Side-chain swaps in a minibinder against a phosphoglycerate mutase protein

The target is a phosphoglycerate mutase protein from Alphaproteobacteria: MIYLLRHGETVWNTLGRFQGQKDSPLTTQGIEQADFVAEVLHCELAGDLRSFEMQVSPLGRTRETACRVQRLLPLVSTEDARLMEVTVGSWDGMTKFEIEAEYPGALQGSDIFNWYFKSPDGESFEDACDRAKAWLTRVQRPTVAISHGLFGRIMRGVYAGLSKREMLELPVPQDGLYRLHEGEISYIDG

The starting design is a 92-residue helical minibinder: MSDALLDFFANESNLQWFLEDVENQDRAYLKSLGIDESSPDYQRFAAQVKKLEQEFIAEVPRAKNKEEFREAYDNFYREKKELLHALERKRR

In silico complex, binder last:
């Protein structure tokens, strides 16, 4: 059983910047989201807390979210780089229009779901899927995982056996969590 | 490098591309929450976003430097994000 969380809202989320493997701090709302999700998670794990471990992406925003969760749920926690967001390489931290201004035509033929993989020095879709598979096969016990938007889509898609298009179109909420259990995915928001 | 943003938005086609891209992102996001284009909530949101876009369009040519442009962009995007947050809260 896996509970998958996206980090709380960050400053760059409010500005339309794709963070990749760069970082910005949680907003006040991002902290509130993390605290709320911690309460939802507390109710989900009730009485079974000791069987769970927490695994956290080592990026600052996921660490901040994990700190908020641990204030309520003192889970054994480790960092795992397999949970990091997809990097778009030199495009990390940019908006789509900054990319087009600096690299005219770079996003030609892309859409709002697949533009991430147009980067010439970013992680490929296939490598991101392989990371997700590698992490999923190493889960040995009930786990709370704190990760990101785009990688969270890929994780859920790999888990459920979705096509590339289906997984990239999945929602990326910050005020709830996903339960991955026995081949099924459920969204839980309190 | 620093002037690329001002040069990009001096072209009306680029500004239009940007606004359409933002609208497409919002449309897809709201659809994932069960709010499609036929919804009265979506129609109100879209009208409010059009007002924000008009304000942004008016501010872009007044920006004298990268910092003034970024301030106009940040205000636009943040205000739009708040409209999205309001719809999210309504769904709860």
């Amino acid at each position: 059983m896996i509970y998958l969380l996206r980090h709380g809202e960050t400053v760059w989320n409010t500005l339309g910047r794709f963070q990749g493997q760069k970082d910005s701090p949680l907003t006040t709302q991002g902290i509130e989201q993390a605290d709320f999700v911690a309460e939802v998670l507390h109710c989900e794990l009730a009485g079974d807390l000791r069987s769970f471990e927490m695994q956290v992406s080592p990026l600052g925003r996921t660490r901040e979210t994990a700190c908020r969760v641990q204030r309520l749920l003192p889970l054994v926690s480790t960092e795992d780089a397999r949970l990091m967001e997809v990097t778009v390489g030199s495009w990390d931290g940019m908006t789509k229009f900054e990319i087009e201004a600096e690299y005219p035509g770079a996003l030609q033929g892309s859409d709002i779901f697949n533009w991430y993989f147009k980067s010439p020095d970013g992680e490929s879709f296939e490598d991101a899927c392989d990371r997700a598979k590698a992490w999923l096969t190493r889960v040995q016990r009930p786990t709370v995982a704190i990760s990101h938007g785009l990688f969270g889509r890929i994780m859920r898609g790999v888990y459920a056996g979705l096509s590339k298009r289906e997984m990239l179109e999945l929602p990326v909420p910050q005020d709830g969590l996903y339960r991955l259990h026995e081949g099924e995915i459920s969204y839980i928001d309190g | 490098m620093s002037d690329a943003l001002l040069d990009f938005f001096a072209n009306e086609s680029n500004l239009q591309w940007f606004l359409e891209d933002v609208e497409n992102q919002d449309r897809a996001y709201l659809k994932s929450l069960g709010i499609d284009e036929s919804s009265p909530d979506y129609q109100r949101f879209a009208a409010q976003v059009k007002k924000l876009e008009q304000e942004f369009i008016a501010e872009v040519p007044r920006a004298k430097n990268k910092e003034e442009f970024r301030e106009a962009y940040d205000n636009f995007y943040r205000e739009k994000k708040e409209l999205l947050h309001a719809l999210e809260r309504k769904r709860r």

The site centers on target Phe97, which is surrounded by binder Leu5, Phe9, Trp17, Phe18, Phe69 and Tyr73. On either side, target Lys96 and Glu98 form salt bridges with binder Asp21 and Arg70. The binder's fourth helix also runs past target Thr14, Leu15 and Gly16 toward Glu9 and Gln29, while its second helix reaches target Ile112 and Phe113. All structures and binding effects here are computed predictions, and experiments might show otherwise.

Phenylalanine in place of Leu5, in the binder's first helix, is evaluated for its effect on binding, and the predicted call is unfavorable. The ring keeps leucine's contacts with target Phe97 and Glu98 and adds Ala101. Despite gains elsewhere, binder Trp17 leaves target Phe97 and binder Asp21 stops resting against target Lys96, suggesting that the extra bulk displaces neighbors. The starting design remains the running best.

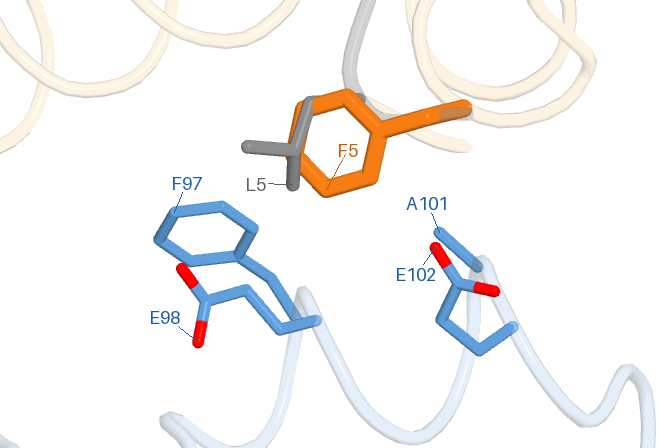
Phenylalanine (orange) in place of binder Leu5 (gray), with target Phe97, Glu98, Ala101 and Glu102 in blue. Each close-up shows one of several predicted models, with close polar atoms joined by dashes; the text counts only contacts that most of the models share.

If the binder takes arginine in place of Tyr73, in its fourth helix, the complex is predicted to form far less readily. Tyrosine hydrogen-bonds to the backbone of target Leu15 and lies against that residue, Thr95 and Phe97. The mutant cannot be placed reliably, so it is only an inference that this partly nonpolar patch resists a charged group.

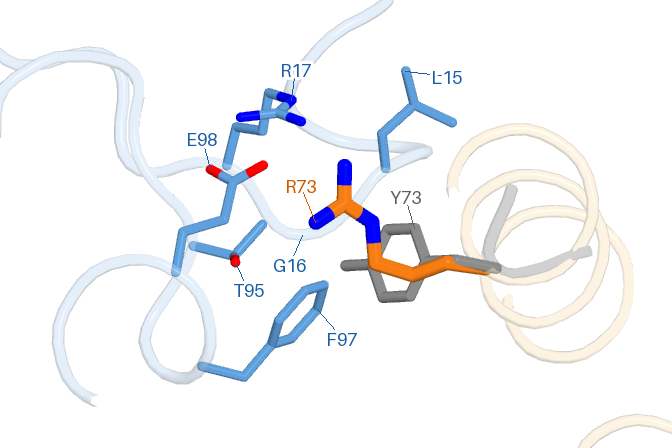
Arginine in place of Tyr73, overlaid on the earlier pose, with target Leu15, Thr95 and Phe97.

Set against the running best, the mutant with lysine in place of Ala28, in the second helix, is expected to bind far more weakly. Alanine's methyl group meets target Phe113, whereas the mutant has no dependable bound arrangement. A long, charged side chain may fit poorly against that ring.

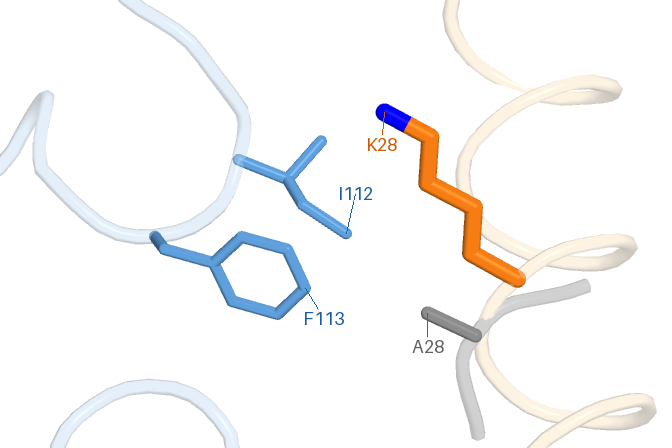
Lysine in place of Ala28, with target Ile112 and Phe113.

The mutant with glutamine in place of Tyr77, in the fourth helix, is predicted to bind far less avidly than the running best. Tyrosine covers target Thr14, Leu15 and Gly16, and with glutamine the binder's position becomes uncertain. A flexible amide probably cannot supply the ring's broad, flat surface.

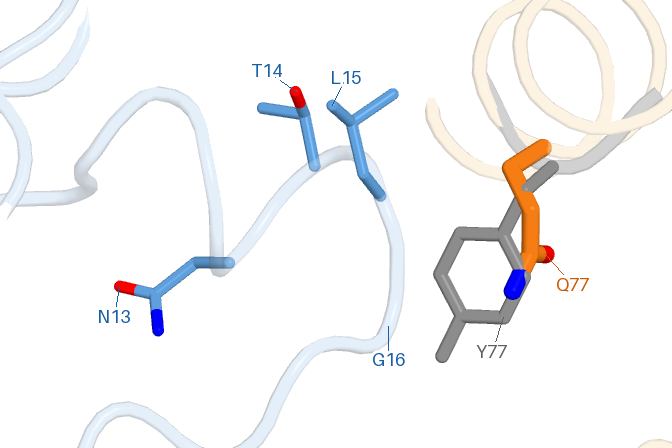
Glutamine in place of Tyr77, overlaid on the earlier pose, with target Thr14, Leu15 and Gly16.

Glutamate in place of Tyr29, in the second helix, improves predicted affinity. Neither side chain holds a steady target contact in this comparison, and binder Arg92 loses touch with target Phe36, so the contacts do not explain the gain. Glu29 is carried forward into the running best.

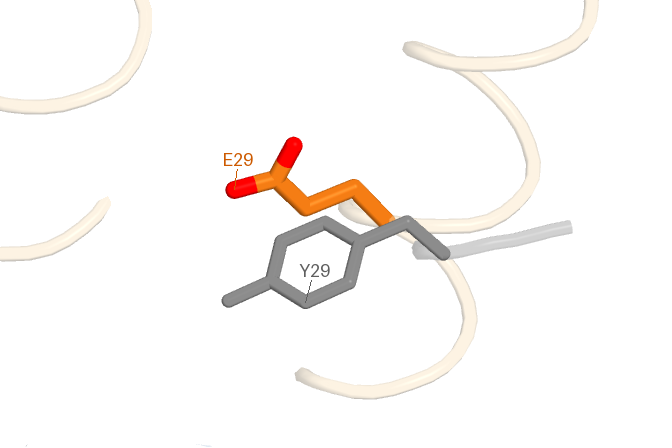
Glutamate in place of Tyr29, with no target residue close enough to draw.

For lysine in place of Tyr73, the predicted effect on binding is strongly unfavorable. In the running best, tyrosine bonds to the backbone of target Leu15 and rests on Thr95 and Phe97. As with arginine, no trustworthy complex emerges, which supports the inference that a positive charge is ill suited here.

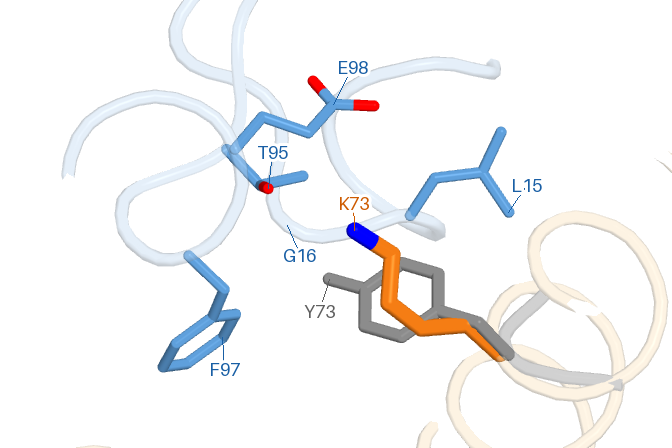
Lysine in place of Tyr73, overlaid on the earlier pose, with target Leu15, Thr95 and Phe97.

With valine in place of Tyr77, the complex is expected to form much less readily. Valine retains target Leu15 but gives up Thr14 and Gly16. Binder Ala4 and Gln25 also part from target Ala101 and Ile112, respectively. Nonpolar character alone seems insufficient when the side chain is this short.

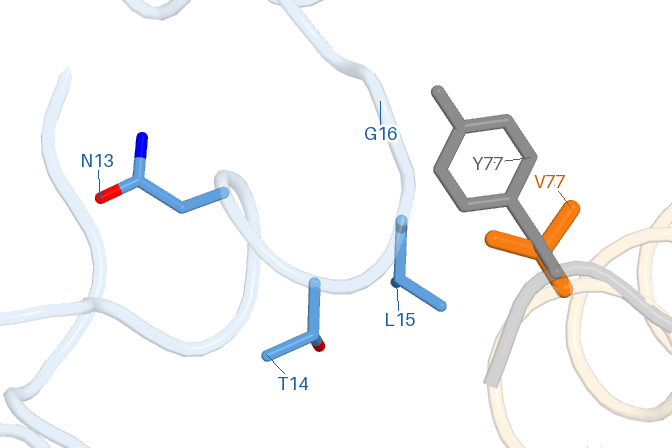
Valine in place of Tyr77, with target Thr14, Leu15 and Gly16.

Compared with the running best, the mutant with valine in place of Phe18, in the second helix, is predicted to bind more tightly. Both side chains contact target Phe97. Binder Ala28 picks up target Phe113, while binder Tyr73 loses its hydrogen bond and its contact with target Thr95, and binder Lys81 leaves target Thr14. The smaller residue may let the helix settle differently around the target's ring. Val18 joins Glu29 in the running best.

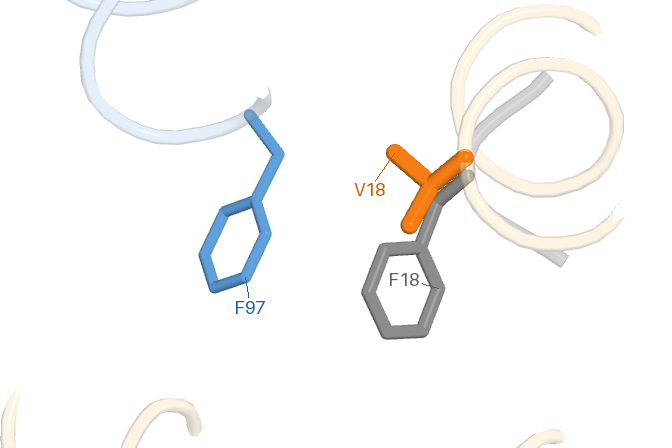
Valine in place of Phe18, with target Phe97.

The mutant carrying glutamine in place of His85, late in the fourth helix, is expected to bind far less avidly. Histidine hydrogen-bonds to target Glu9 and Gln29, whereas glutamine only grazes them. The rigid imidazole ring probably presents its polar atoms in a geometry that glutamine does not reproduce.

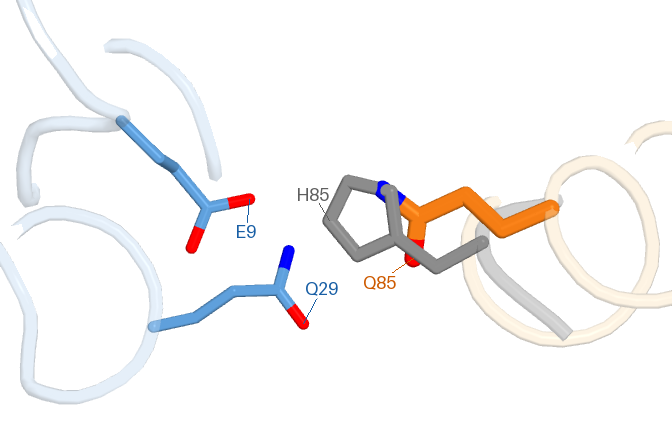
Glutamine in place of His85, with target Glu9 and Gln29.

Valine in place of Leu5 greatly weakens computed affinity. Leucine sits against target Phe97 and Glu98, but valine makes only glancing contact with Phe97, Ala101 and Glu102. Together with the phenylalanine mutant, this suggests that the position needs leucine's reach without added bulk.

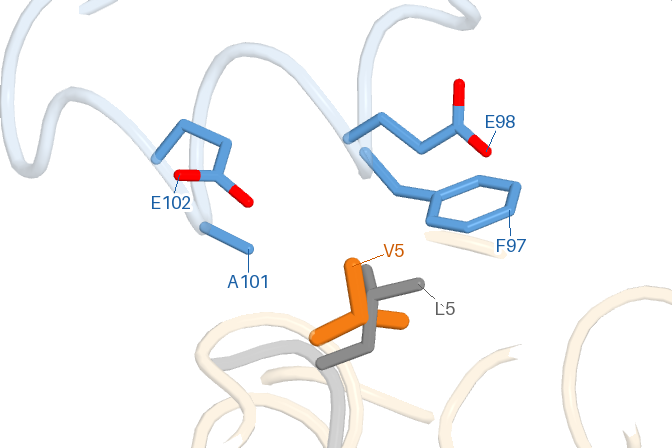
Valine in place of Leu5, with target Phe97, Glu98, Ala101 and Glu102.

Glutamate in place of Arg70, in the fourth helix, receives a roughly neutral binding prediction. Arginine forms a salt bridge with target Glu98 but lies near the positive target Arg17. Glutamate loses both interactions and brings its own charge near target Glu98. Arginine's attraction and repulsion may largely cancel, though the contacts do not fully explain the tolerance. The running best keeps Arg70.

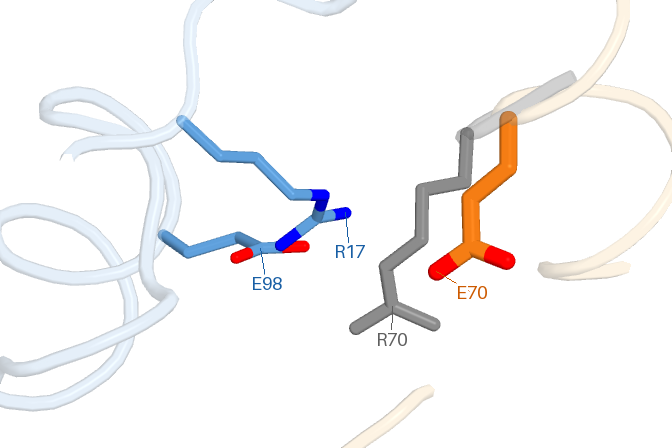
Glutamate in place of Arg70, with target Arg17 and Glu98.

If the binder carries glutamate in place of Tyr77, the complex is predicted to form far less readily. Tyrosine's coverage of target Thr14, Leu15 and Gly16 gives way to an uncertain placement. Loss of the ring is again a likely cause, perhaps compounded by the cost of burying a charge.

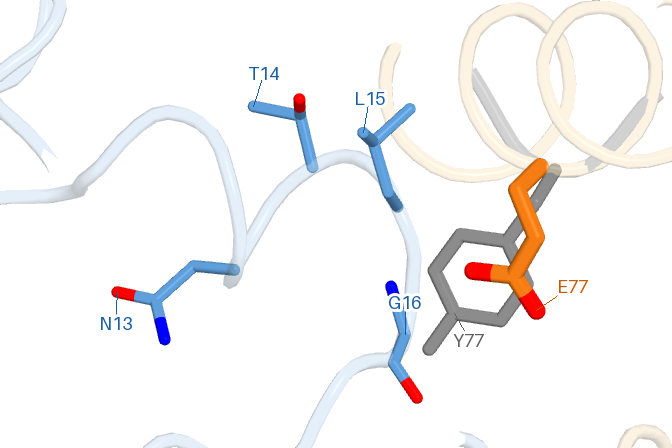
Glutamate in place of Tyr77, overlaid on the earlier pose, with target Thr14, Leu15 and Gly16.

Relative to the running best, the mutant with tryptophan in place of Tyr77 is modelled as binding much more weakly. The indole still meets target Leu15 and Gly16 but misses Thr14. Aromatic character is apparently not enough, and tyrosine's particular shape or its hydroxyl may matter.

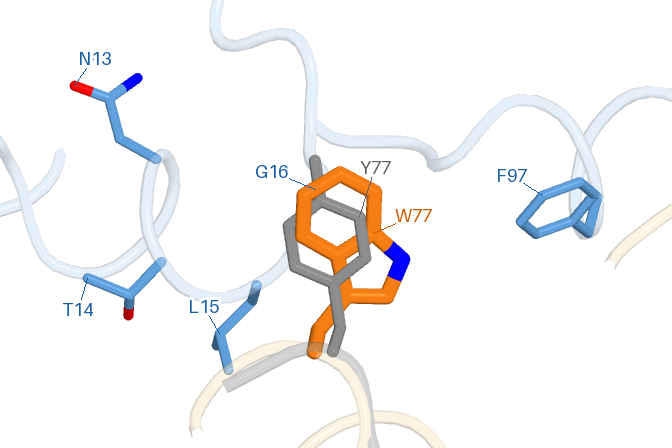
Tryptophan in place of Tyr77, with target Thr14, Leu15, Gly16 and Phe97.

The mutant with glutamine in place of Tyr73 is predicted to bind far more avidly than the running best. By this stage tyrosine contacts only target Phe97. Glutamine keeps that contact and both touches and hydrogen-bonds to target Thr95. Binder Phe8, Leu15 and Trp17 gain contacts with target Pro104, Phe97 and Gln108, respectively, while binder Leu5, Asp21 and Tyr77 lose their packing against target Phe97, Lys96 and Thr14. A neutral amide plausibly satisfies the threonine without the charge of arginine or lysine, although those were tested in earlier designs. Gln73 is carried forward.

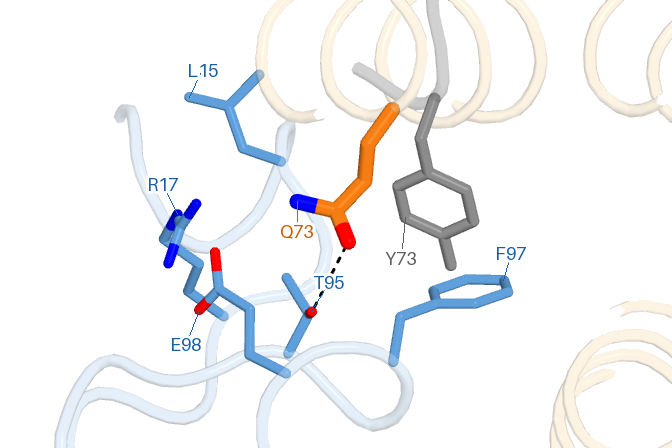
Glutamine in place of Tyr73, with target Leu15, Thr95 and Phe97.

Tryptophan in place of Phe56, in the third helix, weakens predicted affinity. Either ring reaches target Phe97, but with tryptophan, binder Ala28, Leu33 and Phe69 separate from target Phe113, Pro171 and Phe97, respectively. The larger ring may crowd the surrounding helices, and Phe56 stays.

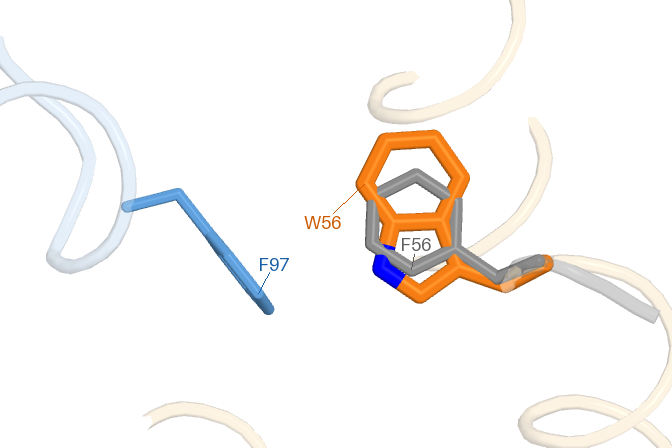
Tryptophan in place of Phe56, with target Phe97.

The best design overall combines Val18, Glu29 and Gln73 and is predicted to bind far better than the start: MSDALLDFFANESNLQWVLEDVENQDRAELKSLGIDESSPDYQRFAAQVKKLEQEFIAEVPRAKNKEEFREAQDNFYREKKELLHALERKRR

Its interface is modelled with confidence. Here binder Glu29 forms a salt bridge with target Arg153, a contact not evident when that swap was first made.

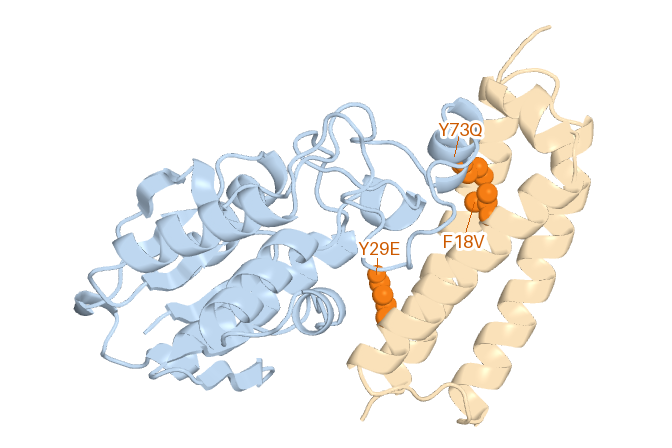
The whole final complex, with the target pale blue, the binder pale orange and the swapped side chains as orange spheres.

The predictions favor a binder that encloses target Phe97 in nonpolar side chains without crowding it, with valine at binder position 18, phenylalanine at 56 and leucine nearby at 5. Along the fourth helix they favor neutral glutamine at 73 for target Thr95, tyrosine at 77 over target Leu15 and Gly16, and histidine at 85 for target Glu9. In the second helix they prefer a small alanine at 28 and glutamate at 29, while position 70 in the fourth tolerates either charge. They argue against positive charge at 28 or 73, larger rings at 5 or 56, valine at 5, glutamine at 85 and every tested replacement of binder Tyr77.